Interviewer: The target is a bacterial acylphosphatase: MSHQRLTMRISGKVQGVYYRASAAEKAEELGVTGYAKNLPDGRVEVIAEGPQTALASLQRWCNDGPPAADVDRVDATEGPATGEFTGFETR

The starting nanobody, numbered sequentially along its chain, is: QLQLVESGGGLVQAGGSMRLSCAASGSIIGYIMGWHRQAPGKQRELVAAIVGGNTDYDDSVKGRFTISRDNTKNTVYLQMNSLKVEDTAVYYCARNGRRKGGGEMYWGQGTQVTVSS

A model of the two together, with the target as the first chain:
């Protein structure tokens, strides 16, 4: 299966609640690359590349987040992978 | 009831180093652990987090602070290098609580770190 890119922006109580480190742990379990980043507007941005089934699992997890998070909304778009990532990092 | 006890704070000169410890009364395996800080007149902010083998840091401390854990001692550490006056704060150890969304955090009582110029 070809790799895809999933771009997500997560709204709610999502910064300061371990979201980025937890997303990195989940991405490692799923074998996807990319990053999780806090945005200035209070959202978390998650860019992920990998097989479509792994990305779907990550997206489902992002709706919940870590226990301390209170996710309001996940805005997601799909596109072709660029192959630019070698692992999953927090930015 | 879970207890988190921070230690290792104190007075340090700018440019210096300090290591904080957080001893947990129960297992920390499988839990999300973190260090937060609250400077005078400011809100408590996340400084560093550790989840399994993954770590994350606030931008203001990246490259200077390192979070780590020793699961056999149920202890979390924060190594602070190249300390700055703006790092002055009460530092709190935290563990995530509930699995449901919007969970509570377990907090230690805090340890004061004061960085003098």

Designer: All structures and outcomes here are computed, not measured, and real binding may differ.

Interviewer: What happens with binder Met33 to Val and Asp56 to Trp?

Designer: The mutant ranks far worse than the start. Asp56, in CDR2, forms a salt bridge with target Arg20 and a hydrogen bond to target Thr90. Tryptophan cannot supply that charge, but no reliable pose emerges, and neither mutation can be blamed alone.

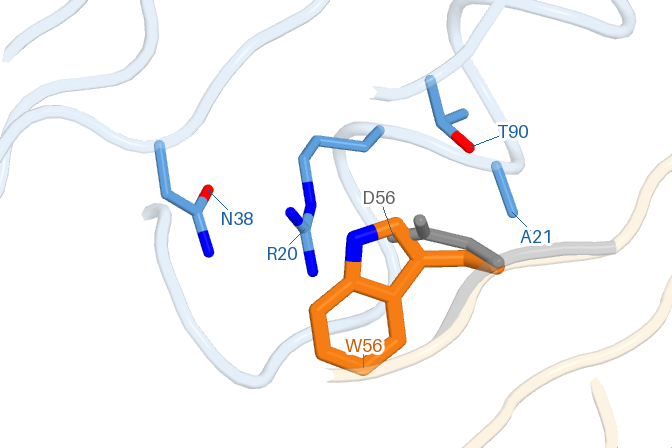
Asp56 to Trp near target Arg20 and Thr90, with the old side chain gray, the new orange and target residues blue. In every panel, a dashed line is a polar contact in that particular model; the discussion ignores those that don't recur across predictions.

Interviewer: And Gly34 to Ile with Asn54 to Pro?

Designer: That comes out far behind, with no dependable placement. Proline cannot replicate Asn54's hydrogen bonds to target Glu25 and Glu28 and may strain CDR2, while isoleucine may crowd target Tyr18.

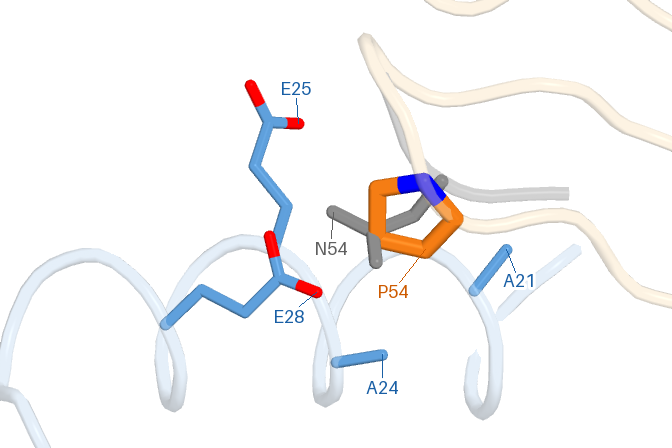
Asn54 to Pro beside target Ala24, Glu25 and Glu28.

Interviewer: What about Val51 to Phe and Asn96 to Phe?

Designer: It ranks far worse. Phe96, in CDR3, rests against target Tyr18, Pro66 and Pro67, but position 51 in CDR2 trades target Ser22 and Glu25 for Ala24. Compact valine may fit that helix better.

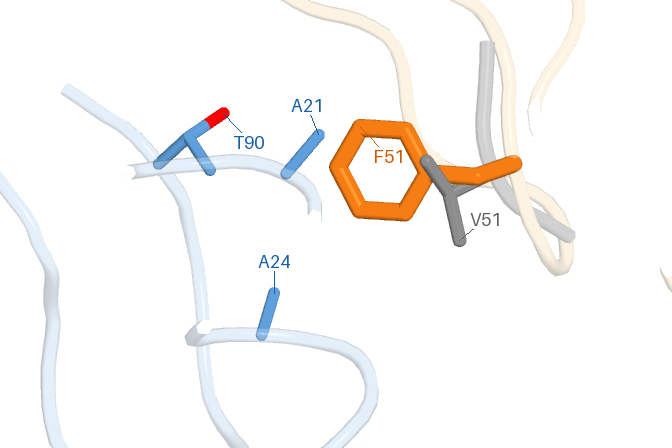
Val51 to Phe near target Ala21, Ala24 and Thr90.

Interviewer: How does Asp56 to Ile fare with Gly101 to Asn?

Designer: It falls far behind. Isoleucine keeps aspartate's neighbours but cannot make its salt bridge or hydrogen bond, and binder Tyr57 loses its backbone hydrogen bond to target Arg20. Position 101 has little contact, so the lost polar bonds are the likelier cause.

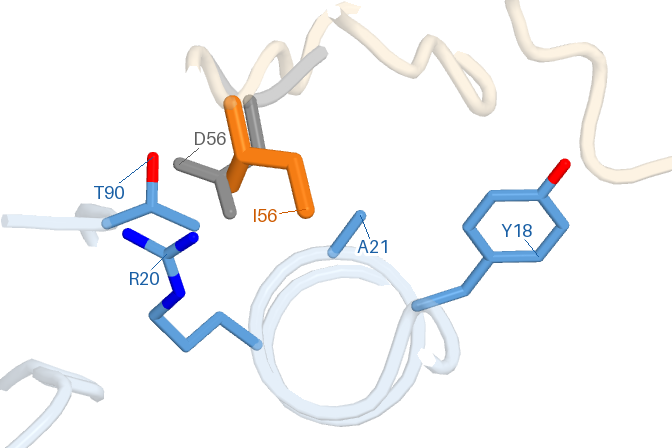
Asp56 to Ile among target Tyr18, Arg20, Ala21 and Thr90.

Interviewer: In CDR1, what do Ile32 to Trp and Gly34 to Ile do?

Designer: They rank far worse. Ile32 lies against target Tyr18, which Gly34 just grazes. Enlarging both may leave the ring no room, though the new pose is too uncertain to tell.

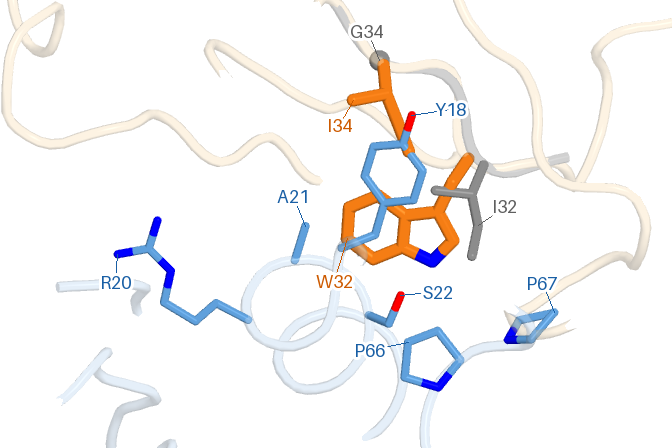
Ile32 to Trp and Gly34 to Ile around target Tyr18 and Pro67.

Interviewer: And Gly34 to Met with Asp56 to Arg?

Designer: Far behind again, without a trustworthy pose. Arginine would put a positive charge beside target Arg20, and methionine adds bulk near target Tyr18; either could disrupt the fit.

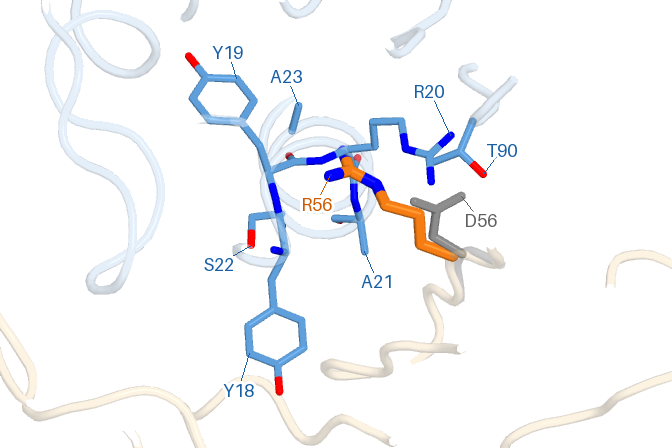
Asp56 to Arg near target Tyr18, Arg20 and Thr90.

Interviewer: In CDR3, what about Lys100 to Leu and Gly103 to Met?

Designer: This mutant ranks worse. Lys100 only brushes target Pro67, neither new side chain settles on the target, and binder Asn96 gains packing against target Tyr18. The contacts do not explain the drop.

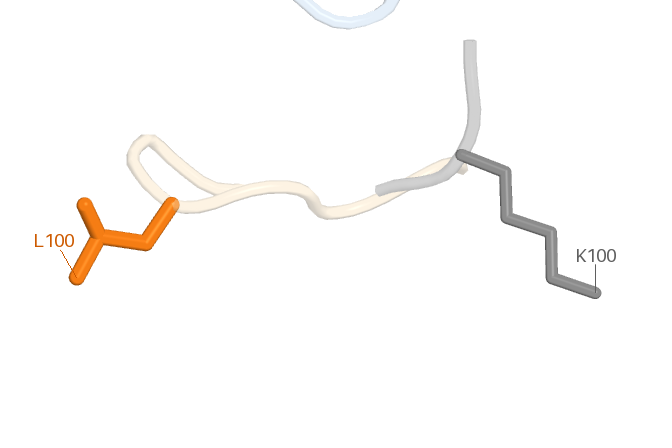
Lys100 to Leu, with no target residue close enough to draw.

Interviewer: And Gly102 to Lys with Gly103 to Ala?

Designer: It comes out about level, so the start remains the current lead. Lys102 finds no lasting partner and Ala103 merely skims target Pro67, suggesting that these side chains contribute little.

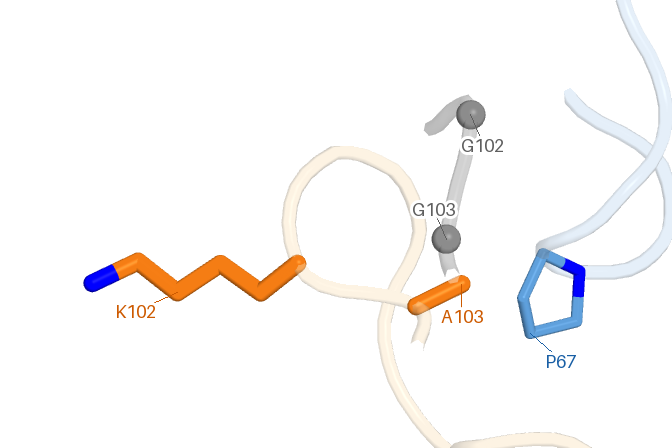
Gly102 to Lys and Gly103 to Ala near target Pro67.

Interviewer: What comes of Asn54 to Ala and Gly102 to Val?

Designer: The mutant comes out far ahead in the prediction and becomes the current lead. Ala54 gives up two hydrogen bonds and nestles against target Ala24 and Glu25. Binder Gly53 gains a backbone hydrogen bond to target Glu25, and binder Arg98 forms salt bridges with target Glu25 and Glu29. The smaller residue may seat CDR2 better, though Val102, without steady contact, could help by shaping CDR3.

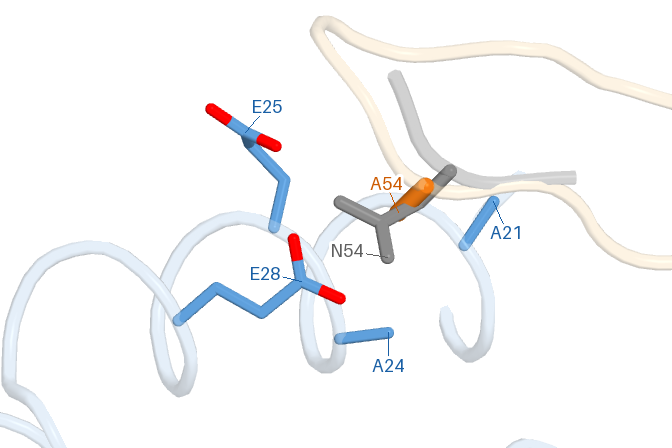
Asn54 to Ala beside target Ala24, Glu25 and Glu28.

Interviewer: From there, what about Gly52 to Phe and Arg98 to His?

Designer: That ranks far worse and cannot be placed reliably. Phenylalanine may crowd target Glu25, and mostly neutral histidine is a poor substitute in arginine's salt bridges.

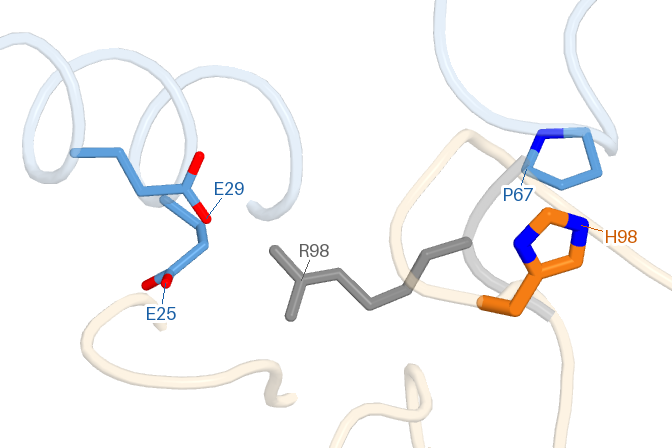
Arg98 to His near target Glu25, Glu29 and Pro67.

Interviewer: And Gly34 to Leu, Gly53 to Asp and Asp58 to Leu together?

Designer: They land far behind, with the pose unresolved. Asp53 could repel target Glu25, and Leu58 removes a negative charge near target Arg20. Every mutant enlarging Gly34 so far lacks a reliable pose, although each carries other mutations.

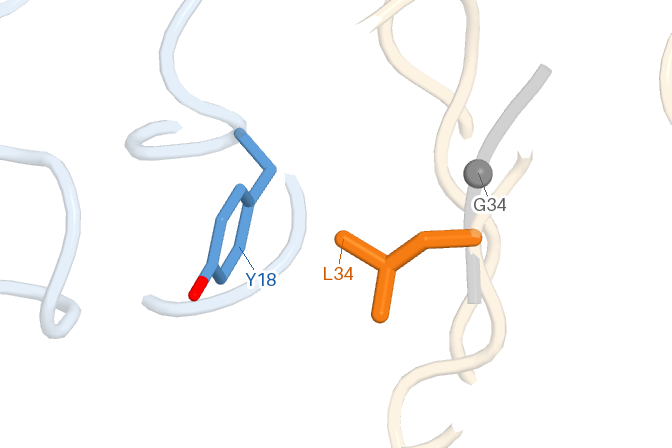
Gly34 to Leu beside target Tyr18.

Interviewer: How about Ala54 to His with Arg98 to Ile?

Designer: It ranks worse. His54 hydrogen-bonds to target Glu28 and the backbone of target Ala24, but Gly53's bond to target Glu25 disappears, as do Arg98's salt bridges. New hydrogen bonds need not mean a better design.

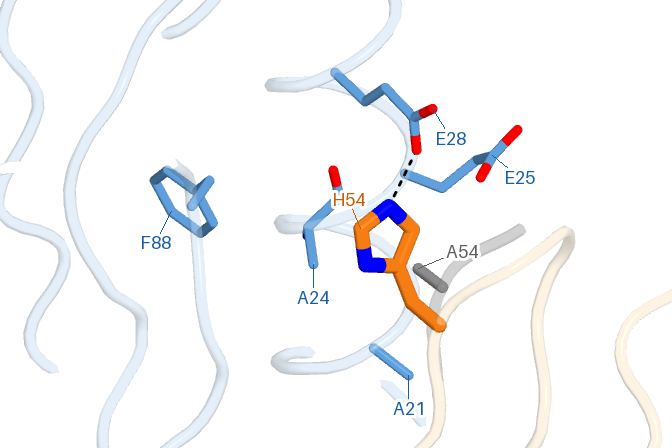
Ala54 to His near target Ala24, Glu25 and Glu28.

Interviewer: What if Arg98 to Ile comes with Asn96 to Thr instead?

Designer: The ranking is about unchanged, and the current lead stays. Thr96 leans on target Tyr18 while the salt bridges vanish again. Unless threonine compensates, those bridges seem dispensable, which points to His54 as the previous mutant's problem.

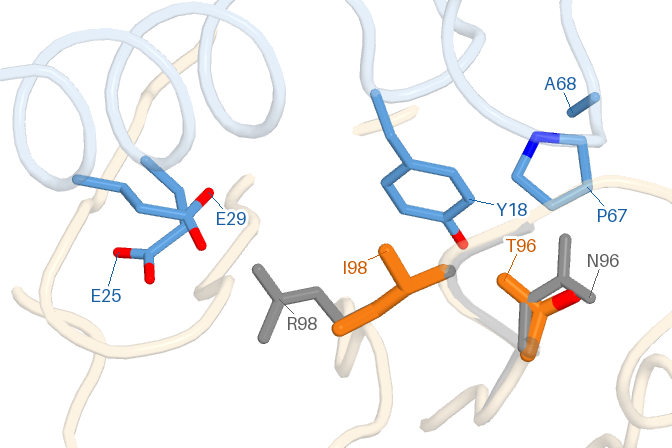
Arg98 to Ile and Asn96 to Thr near target Tyr18, Glu25 and Glu29.

Interviewer: And Arg98 to Thr, Arg99 to Ile and Val102 back to Gly?

Designer: This ranks better, and all three carry forward. Arg99 hardly reaches target Pro67, whereas Ile99 lies against target Ser22, Glu25, Lys26 and Trp61, with a backbone hydrogen bond to that tryptophan. Binder Asn96 also settles onto target Tyr18. These gains may outweigh losing Arg98's salt bridges and Lys100's hydrogen bonds to the target backbone at Pro66 and Pro67.

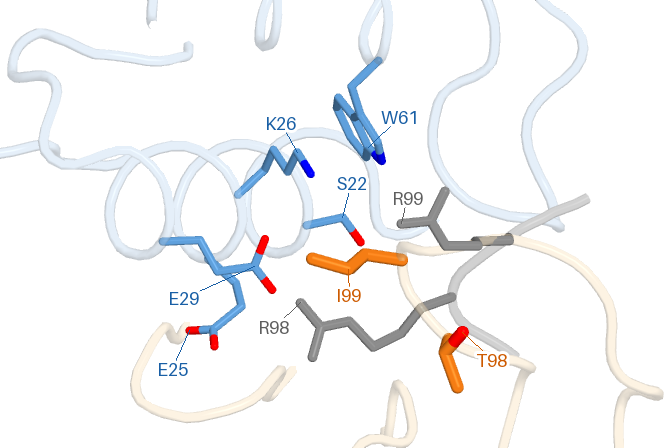
Arg99 to Ile and Arg98 to Thr near target Glu25, Lys26 and Trp61.

Interviewer: What do Asn96 to Ala and Thr98 to Phe give?

Designer: A mutant that comes out ahead and becomes the current lead. Ala96 still meets target Tyr18, Phe98 only grazes target Pro67, and binder Ile32 gains packing on that proline. Ile99, however, loses target Ser22 and Glu25, so the contacts offer no clear explanation.

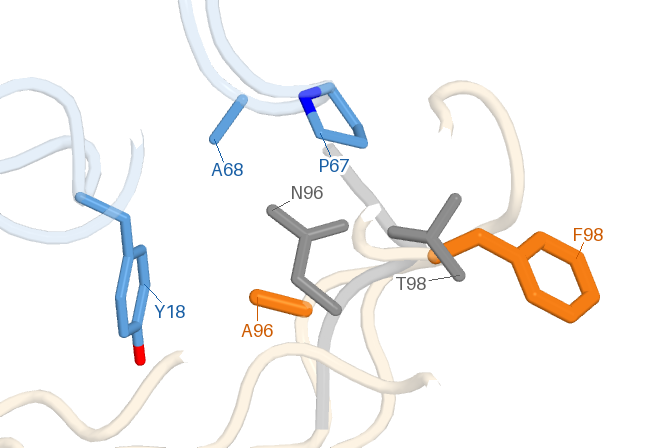
Asn96 to Ala and Thr98 to Phe near target Tyr18, Pro67 and Ala68.

Interviewer: And Asp56 to Glu with Ala96 to Tyr?

Designer: It ranks far worse. Glu56 keeps the salt bridge to target Arg20, and Tyr96 adds contacts with target Pro67 and Ala68. Yet binder Ile32 and His36 lose their packing on target Pro67 and Tyr18, respectively. The larger side chains may displace useful neighbours.

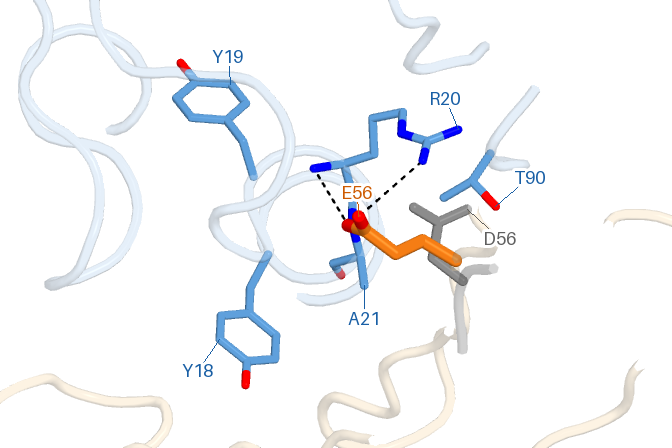
Asp56 to Glu among target Tyr18, Arg20, Ala21 and Thr90.

Interviewer: Which design ranks best overall?

Designer: The one carrying Asn54 to Ala, Asn96 to Ala, Arg98 to Phe and Arg99 to Ile. It comes out far ahead of the start, with a confidently predicted interface: QLQLVESGGGLVQAGGSMRLSCAASGSIIGYIMGWHRQAPGKQRELVAAIVGGATDYDDSVKGRFTISRDNTKNTVYLQMNSLKVEDTAVYYCARAGFIKGGGEMYWGQGTQVTVSS

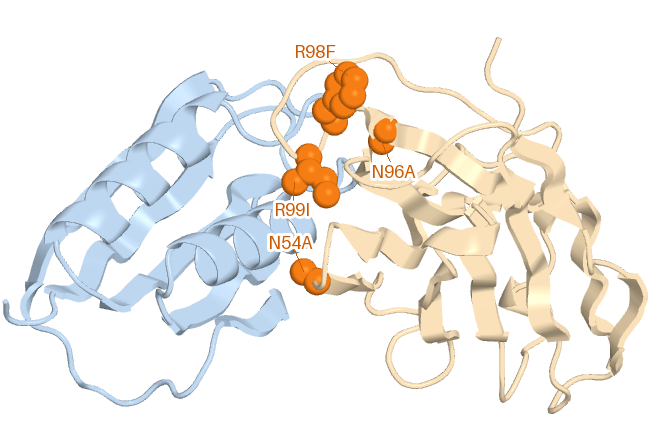
The final complex, with the target pale blue, the binder pale orange and side chains differing from the start as orange spheres.

Interviewer: What does this target want from a binder?

Designer: The predictions favor a largely nonpolar pocket around target Tyr18, built from binder Ile32, Leu46, Ala49 and Ala96, with His36 supplying a hydrogen bond. They favor aspartate at binder position 56 for target Arg20 and Thr90, supported by Tyr57's backbone. Against the target helix, they prefer compact Val51 and Ala54, with Gly53's backbone bonding to target Glu25.

In CDR3, hydrophobic residues at 98 and 99 accompany the best ranking. Mutants that enlarge Gly34, replace Asp56, add bulk at 51 to 54 or put an aromatic ring at 96 all rank worse. Because mutations always come in groups here, each single-position preference remains an inference.